# Shaping a nanobody against TusB

A site that combines helices with an exposed strand poses two chemical problems at once. The helices offer nonpolar side chains to be covered, while the strand offers backbone groups whose hydrogen bonds demand precise alignment. Such a site, bordered by positive charges, lies on the sulfurtransferase complex subunit TusB from Acinetobacter. All structures and binding effects described here are predicted, and none is measured.

Target sequence: MKSNQTLYLVQSTYAHTDAALNKLLQIHTMHDAIILMGDSVLFAEDQRLMHLENIYILENDAEILVSNLPTHIQCIHYAQFADLILNFTRSISLK

Starting nanobody: EVQLVESGGGLVKPGGSLRLSCAASGFTSVLFFMAWFRQAPGKEREFVSAIVDNGGTGYARSVKGRFTISRDNAKNSLYLQMNSLRAEDTAVYYCAALDLSDDDDVNNLDFYWGQGTLVTVSS

Structure prediction before any mutation:
Amino acid sequence: MKSNQTLYLVQSTYAHTDAALNKLLQIHTMHDAIILMGDSVLFAEDQRLMHLENIYILENDAEILVSNLPTHIQCIHYAQFADLILNFTRSISLK
Amino acid sequence: EVQLVESGGGLVKPGGSLRLSCAASGFTSVLFFMAWFRQAPGKEREFVSAIVDNGGTGYARSVKGRFTISRDNAKNSLYLQMNSLRAEDTAVYYCAALDLSDDDDVNNLDFYWGQGTLVTVSS
Repeated sequence: MKSNQTLYLVQSTYAHTDAALNKLLQIHTMHDAIILMGDSVLFAEDQRLMHLENIYILENDAEILVSNLPTHIQCIHYAQFADLILNFTRSISLK
Repeated sequence: EVQLVESGGGLVKPGGSLRLSCAASGFTSVLFFMAWFRQAPGKEREFVSAIVDNGGTGYARSVKGRFTISRDNAKNSLYLQMNSLRAEDTAVYYCAALDLSDDDDVNNLDFYWGQGTLVTVSS
């Protein structure tokens, strides 16, 4: 029986996102969700994320992407962001 | 002590306008995400509108074009201008905020909530 789901907000600066993703991989479980925020969205195509599900980017942050959004990542509006925060039993910021 | 305090609710006729305010105190930095929710009698709380610290906004479909959210980052104050009010807008309106300024690498997050302000739209 799975007990809890965690929502991770990856808020790291560009320089710190490599470490943040390594930390995320150490603590992430299969049913967790991930929001890439700010400069961390530049890691959207990173190999560490390719096999993970439930990855989101806020619509205003998606504007900094040069290429199309990878198929395993969803762009979300602020209403959806609020729903994620409210519906997960735990939310954790990785900076 | 961290607080969100709503004001500006009241009784208004259909087609009228109200302006809600939310004063945030006890925060040391600009709040990343501020939002309005509402709860009508016998219904679940629902999203109304949100604004982030850089000015991006979102609206529920039912209020888009009639409500305008804004904020004053210097004061951490949140506002909702409600125009063309309808009976269906009758609800307690709640201010909510998410503070993402914690310097720790990993932390637990939840919304802060105000006490609510009642808006009644009735003839």

At the start, the binder's CDR3 loop runs along the target's last strand, making backbone hydrogen bonds with Ser91, Ser93 and the terminal Lys95. Aromatic residues from the binder's loops and framework cover the target helix that carries Tyr78, Phe81 and Leu86. Each design is made from, and compared with, the parent sequence, meaning the best one so far.

## N108E

N108E in CDR3 gives a better predicted binder and is carried forward. Both asparagine and glutamate only graze the target's Arg90, Ser91 and Ile92. Attraction to the nearby arginine is plausible, but no salt bridge appears, so the contacts leave the gain unexplained.

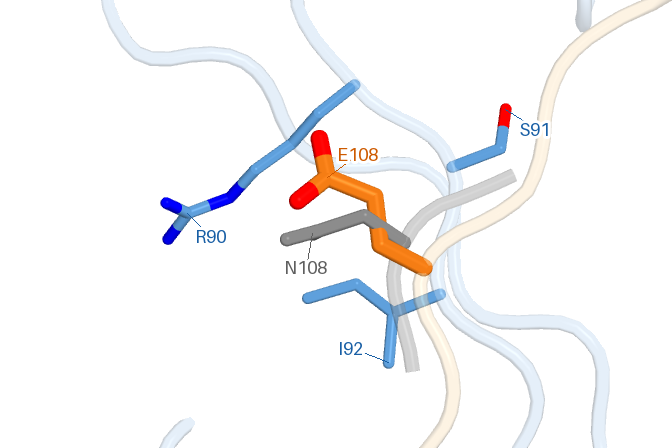
N108E beside the target's Arg90, Ser91 and Ile92, with the old side chain in gray, the new one in orange and target residues in blue. Here and below, any dashes link polar atoms that lie close in one sampled model; only those that persist from model to model count as bonds in the text.

## D99R

With D99R, the design is a much poorer predicted binder. Neither side chain at this CDR3 position touches the target steadily, yet the binder's Leu100 and Asp102 lose their backbone hydrogen bonds to target Lys95. Reversing the charge may disturb the loop's shape, and the aspartate stays.

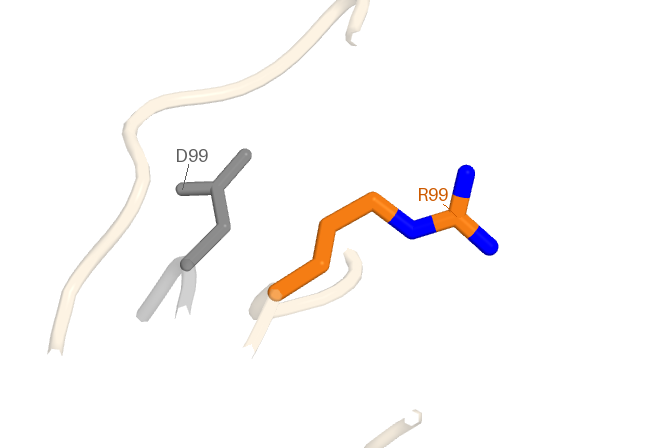
D99R, with no target residue near enough to be drawn.

## L100F and D105E

The CDR3 changes L100F and D105E make a poorer predicted binder and are dropped. Leucine rests against target Gln11, and phenylalanine also reaches the target's Leu9 and Met37. However, the glutamate lacks the aspartate's salt bridge to target Lys23, and binder Phe32 parts from target Phe81. Either change could be responsible.

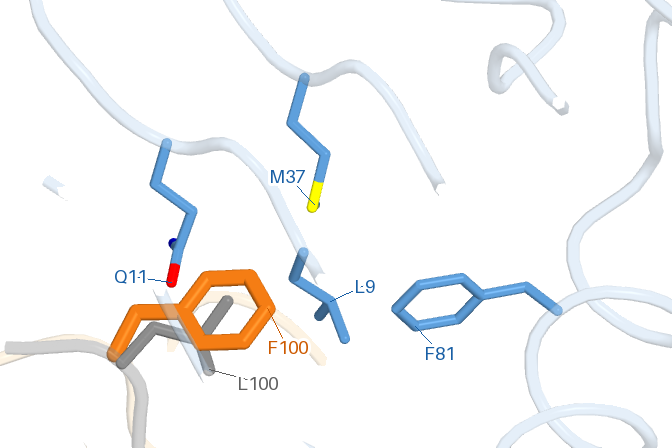
L100F among the target's Leu9, Gln11, Met37 and Phe81.

## L98Y and D103S

Pairing L98Y with D103S in CDR3 yields a far poorer predicted binder, with no reliable placement on the target. In the parent sequence, Leu98 lies against the target's Phe81 and Ile85, while Asp103 only brushes target Lys95. A bulky phenol may not fit the leucine's nonpolar space, though the pair does not isolate that effect.

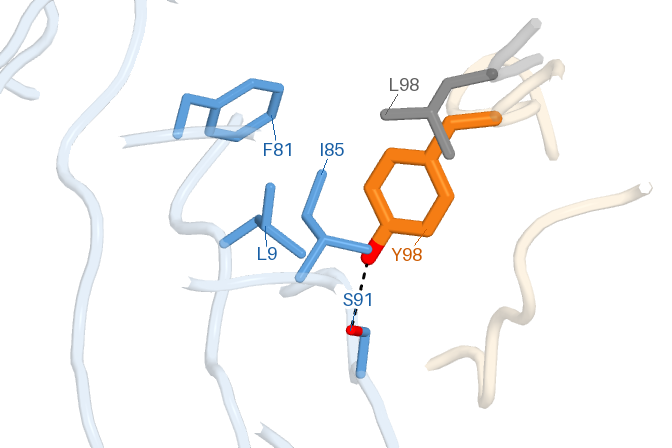
L98Y with the target's Leu9, Phe81, Ile85 and Ser91.

## L109F and F111Y

The design carrying L109F and F111Y is a much poorer predicted binder, and its bound arrangement is uncertain. In the parent sequence, CDR3's Leu109 sits over the target's Ser91 and Ser93, and Phe111 covers the target's Ala82, Ile85 and Leu86. A new ring could crowd the strand, or the added hydroxyl could be buried without a partner. Neither change is kept.

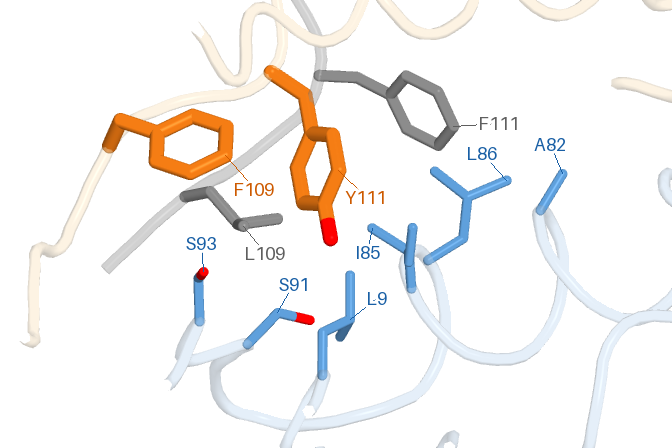
L109F and F111Y laid onto the earlier design's pose, with the target's Leu9, Ala82, Ile85, Leu86, Ser91 and Ser93.

## V106K and L109D

V106K with L109D produces a far poorer predicted binder. Both put charges in place of nonpolar CDR3 side chains. The lysine gives up valine's contact with target Leu94, and the aspartate trades leucine's packing for hydrogen bonds to the target's Ser91 and Ser93, keeping the backbone pairing. Those bonds may not repay the cost of stripping water from a charge. Contacts along the target helix also rearrange.

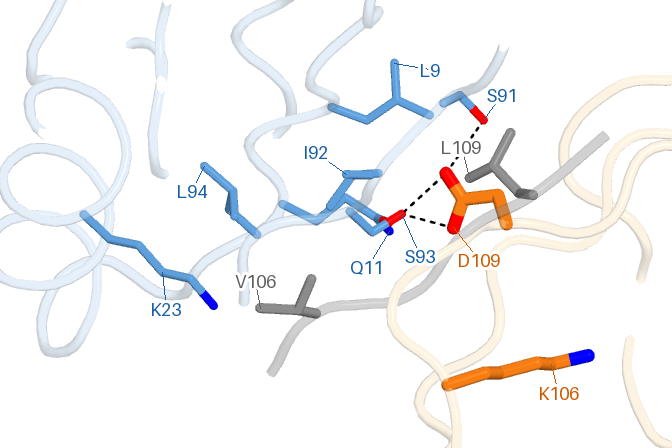
V106K and L109D with the target's Leu9, Gln11, Lys23 and Ser91 through Leu94.

## T57L

T57L in CDR2 is a poorer predicted binder. Leucine, like threonine, only skims target Tyr78, so the extra nonpolar surface finds little to cover. The binder's framework Phe47 also loses contact with that tyrosine, which may explain the decline.

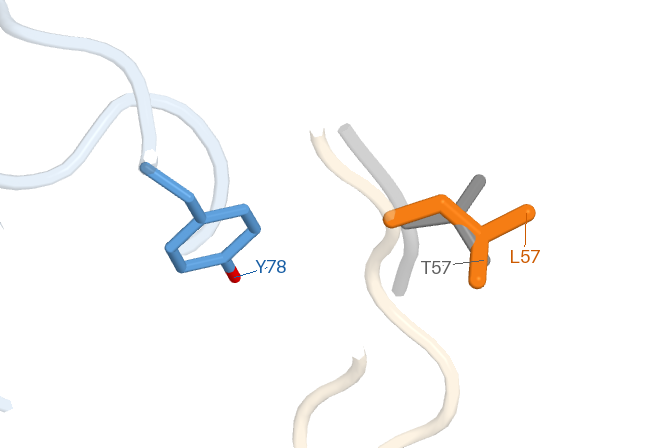
T57L next to the target's Tyr78.

## D105E and N107E

Together, D105E and N107E give a poorer predicted binder. These CDR3 positions keep their backbone bonds to the target's Lys95 and Ser93, and the salt bridge to target Lys23 survives. The contacts do not account for the result, and the parent sequence still carries only N108E.

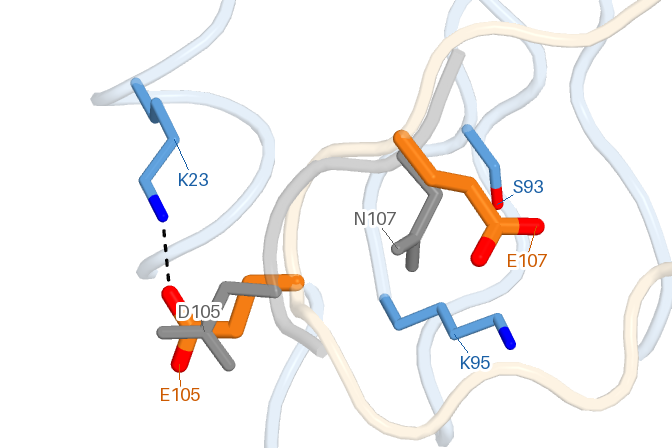
D105E and N107E with the target's Lys23, Ser93 and Lys95.

## L109V

L109V makes a better predicted binder and joins the parent sequence. Valine preserves the backbone bond and packing with target Ser91, although it no longer reaches target Ser93. Because β-branched residues favor extended backbones, it may hold this part of CDR3 in a shape suited to strand pairing.

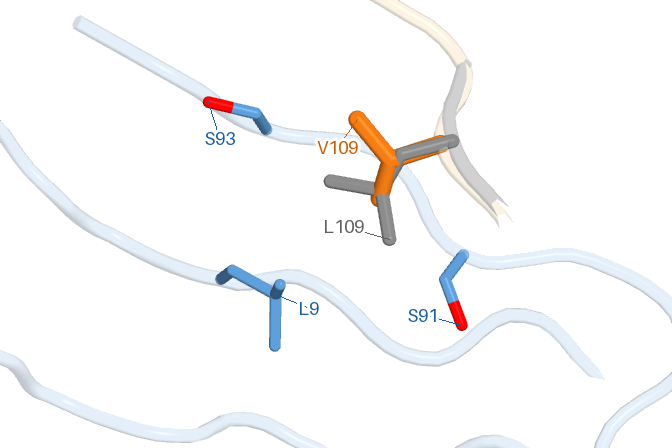
L109V beside the target's Leu9, Ser91 and Ser93.

## F32V

F32V in CDR1 leaves a poorer predicted binder. The phenylalanine ring spans the target's Met37 and Phe81, whereas valine makes no lasting contact. This nonpolar patch apparently needs the ring's reach, and phenylalanine remains.

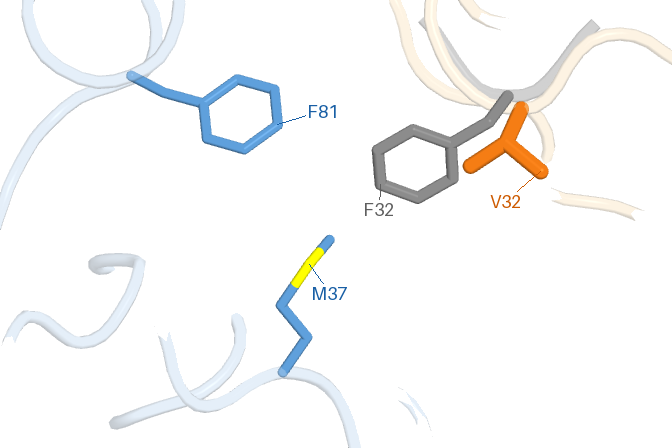
F32V with the target's Met37 and Phe81.

## N107L and F111L

Combining N107L and F111L in CDR3 results in a poorer predicted binder. Binder Leu107 retains the backbone bond to target Ser93. Binder Leu111 still meets the target's Ile85 and Leu86 but misses Ala82, and framework Phe37 separates from target Leu86. Thinner coverage of the helix is a likely cause, though N107L may contribute.

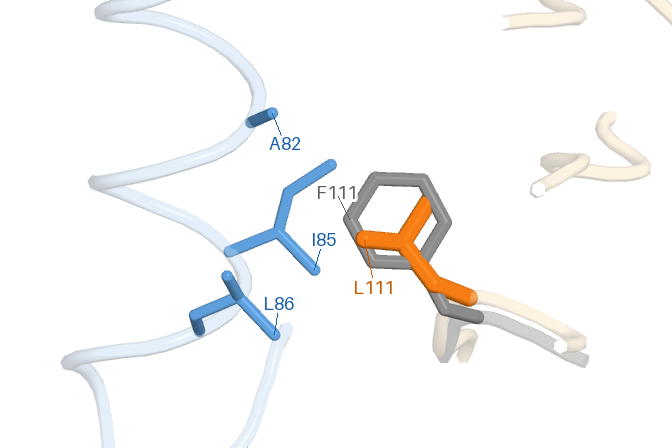
F111L against the target's Ala82, Ile85 and Leu86.

## V30I

V30I gives a comparable predicted binder and is not adopted. Neither residue at this CDR1 position engages the target steadily, so the added carbon presumably has little to act on.

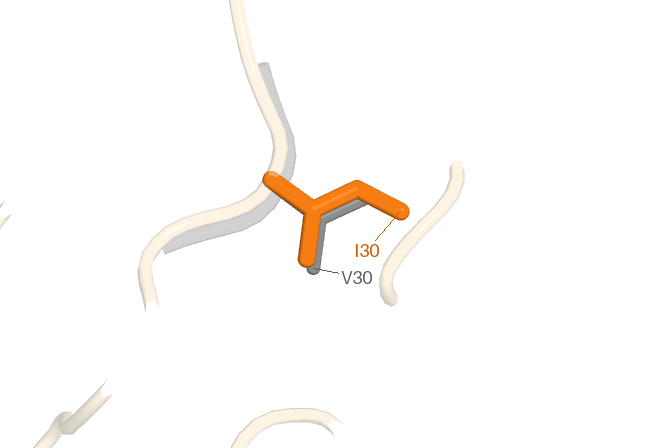
V30I, with no target residue within drawing range.

## G56Q and D105Q

With G56Q and D105Q, predicted binding is about the same, and the parent sequence stands. In CDR2, where glycine hardly touches target Tyr78, glutamine lies against target Asn60 and hydrogen-bonds to it, while binder Ala50 loses the tyrosine. Binder Gln105 keeps the backbone bond to target Lys95, and the aspartate it replaces has no salt bridge in the current parent sequence. The effects may be small or may cancel.

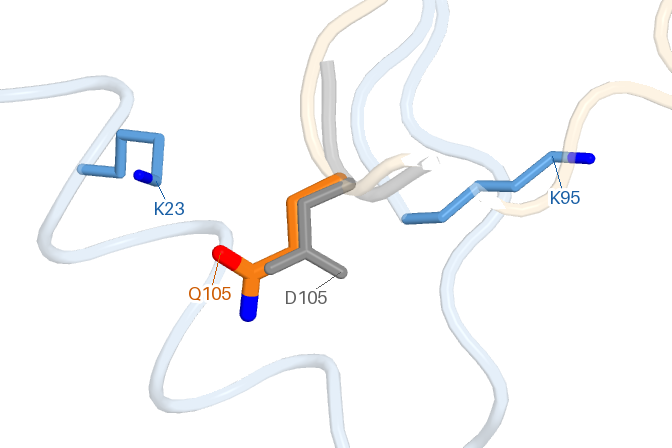
D105Q near the target's Lys23 and Lys95.

## E108R

E108R is a much poorer predicted binder. Glutamate lies loosely beside the target's Arg90, Ser91 and Ile92, while arginine keeps only a faint contact with the serine. Repulsion from target Arg90 is a reasonable inference, since charges act without touching.

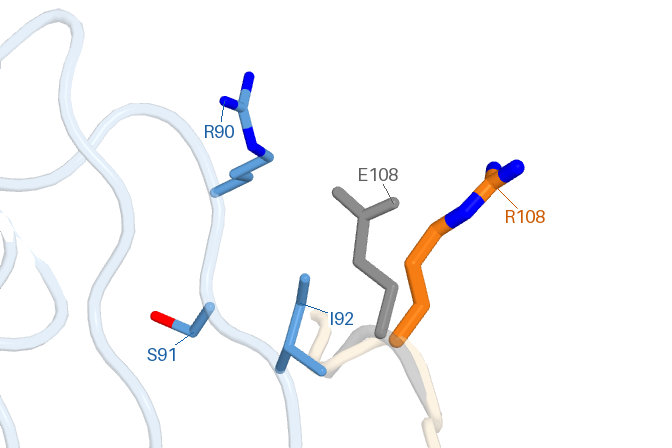
E108R with the target's Arg90, Ser91 and Ile92.

## G56D and N107D

G56D and N107D yield an essentially equal predicted binder, and neither is retained. Binder Asp56 gains a hydrogen bond to target Asn60 and rests against both it and target Tyr78. Binder Asp107 maintains the backbone bond to target Ser93. Added contacts need not bring a net benefit.

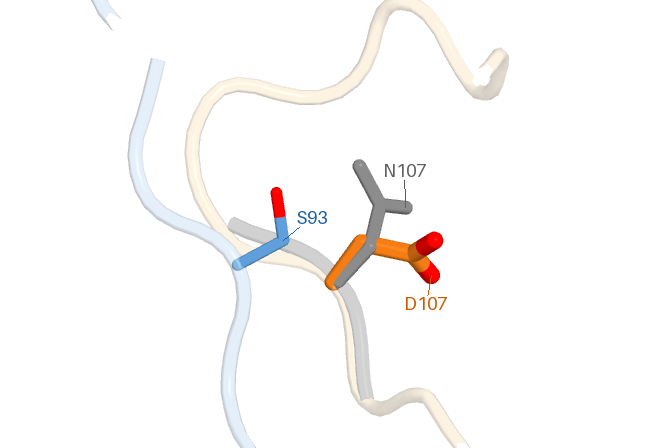
N107D beside the target's Ser93.

## E108M

E108M leaves predicted binding roughly unchanged, so glutamate stays. Methionine settles against target Arg90, which glutamate only grazes. A negative charge therefore seems unnecessary here, and packing along the arginine may substitute for electrostatic attraction.

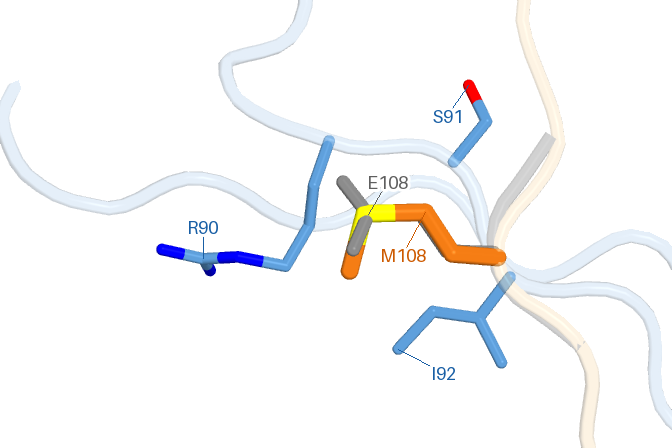
E108M alongside the target's Arg90, Ser91 and Ile92.

## V52I and N54H

The CDR2 changes V52I and N54H make a better predicted binder, and both enter the parent sequence. Isoleucine keeps valine's contact with target Tyr78 and extends to target Asn60. Histidine also meets Asn60, where the binder's asparagine had no steady partner. The binder's Phe32, Phe33 and Leu100 gain the target's Leu58, Ala82 and Met37, respectively, while its Ala50 and Leu98 lose the target's Tyr78 and Ile85. The larger side chains may fill out this edge of the interface, but neither can be credited alone.

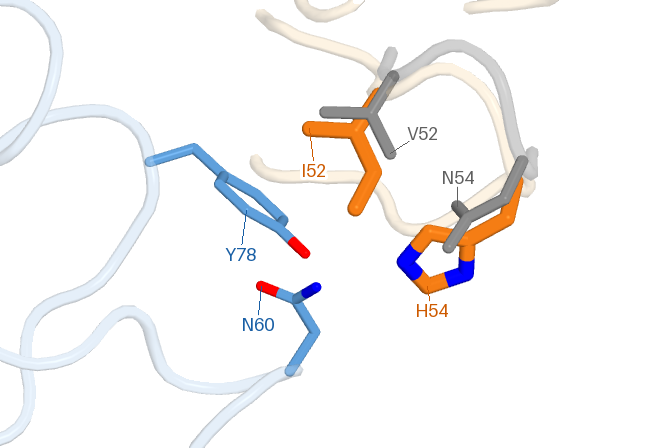
V52I and N54H with the target's Asn60 and Tyr78.

## I52T and N107E

I52T with N107E is a poorer predicted binder and is set aside. Threonine still touches target Tyr78 but not Asn60, and the contacts just gained by the binder's Phe32, Phe33 and Leu100 disappear. The glutamate keeps the backbone bond to target Ser93, and binder Asp105 regains its salt bridge to target Lys23. The smaller, polar threonine may loosen the packing, but N107E also occurs in an earlier poorer design and could share the blame.

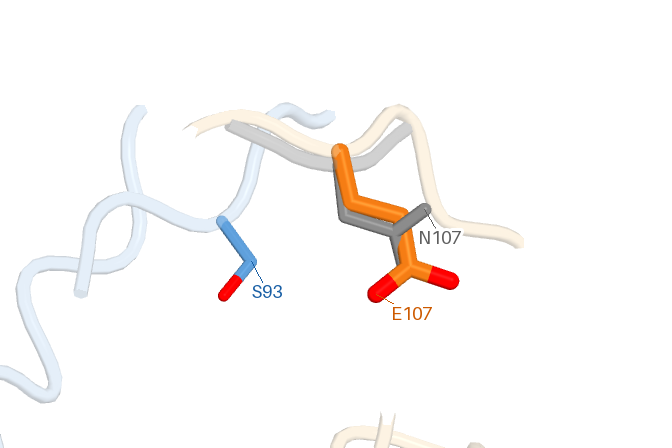
N107E next to the target's Ser93.

## The resulting nanobody

The best design carries V52I, N54H, N108E and L109V. It is a far better predicted binder than the starting nanobody, and its interface is modelled with confidence.

Final sequence: EVQLVESGGGLVKPGGSLRLSCAASGFTSVLFFMAWFRQAPGKEREFVSAIIDHGGTGYARSVKGRFTISRDNAKNSLYLQMNSLRAEDTAVYYCAALDLSDDDDVNEVDFYWGQGTLVTVSS

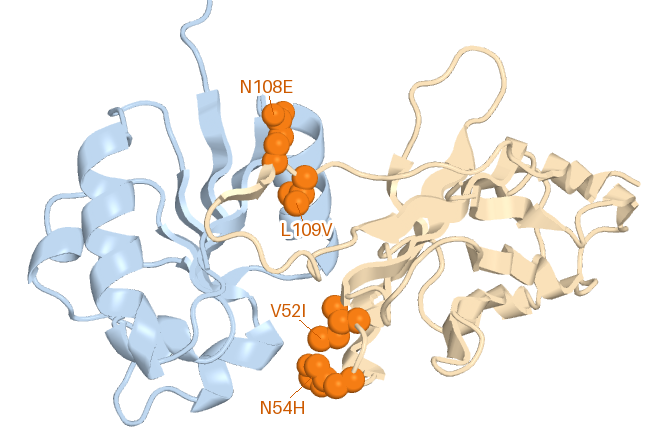
The whole final complex, with the target in pale blue, the binder in pale orange and the side chains that differ from the start as orange spheres.

## What TusB asks of a binder

The predictions favor a CDR3 that pairs with the target's last strand and terminus, with binder positions 105, 107 and 109 bonding through their backbones to the target's Lys95, Ser93 and Ser91. Compact, β-branched valine suits position 109, and nonpolar Val106 covers target Leu94. At binder position 108, beside target Arg90, glutamate and methionine serve about equally, while arginine is strongly disfavored.

Over the target helix and its neighboring patch, the predictions favor nonpolar coverage by the binder's Phe32, Phe33, Leu98, Leu100 and Phe111, supported by framework Phe37, Phe47 and Trp113. In CDR2, Ile52 and His54 together extend the interface to target Asn60.

The single changes to avoid, besides E108R, are shrinking Phe32 to valine, putting leucine at position 57 and replacing Asp99 with arginine, even though that aspartate makes no steady contact. Paired changes warn, less specifically, against new rings at binder positions 98, 100 and 109, charges at 106 and 109, glutamate at 105 and 107, and replacing Phe111. Throughout, a well-fitted side chain and an undisturbed loop appear to matter more than additional contacts.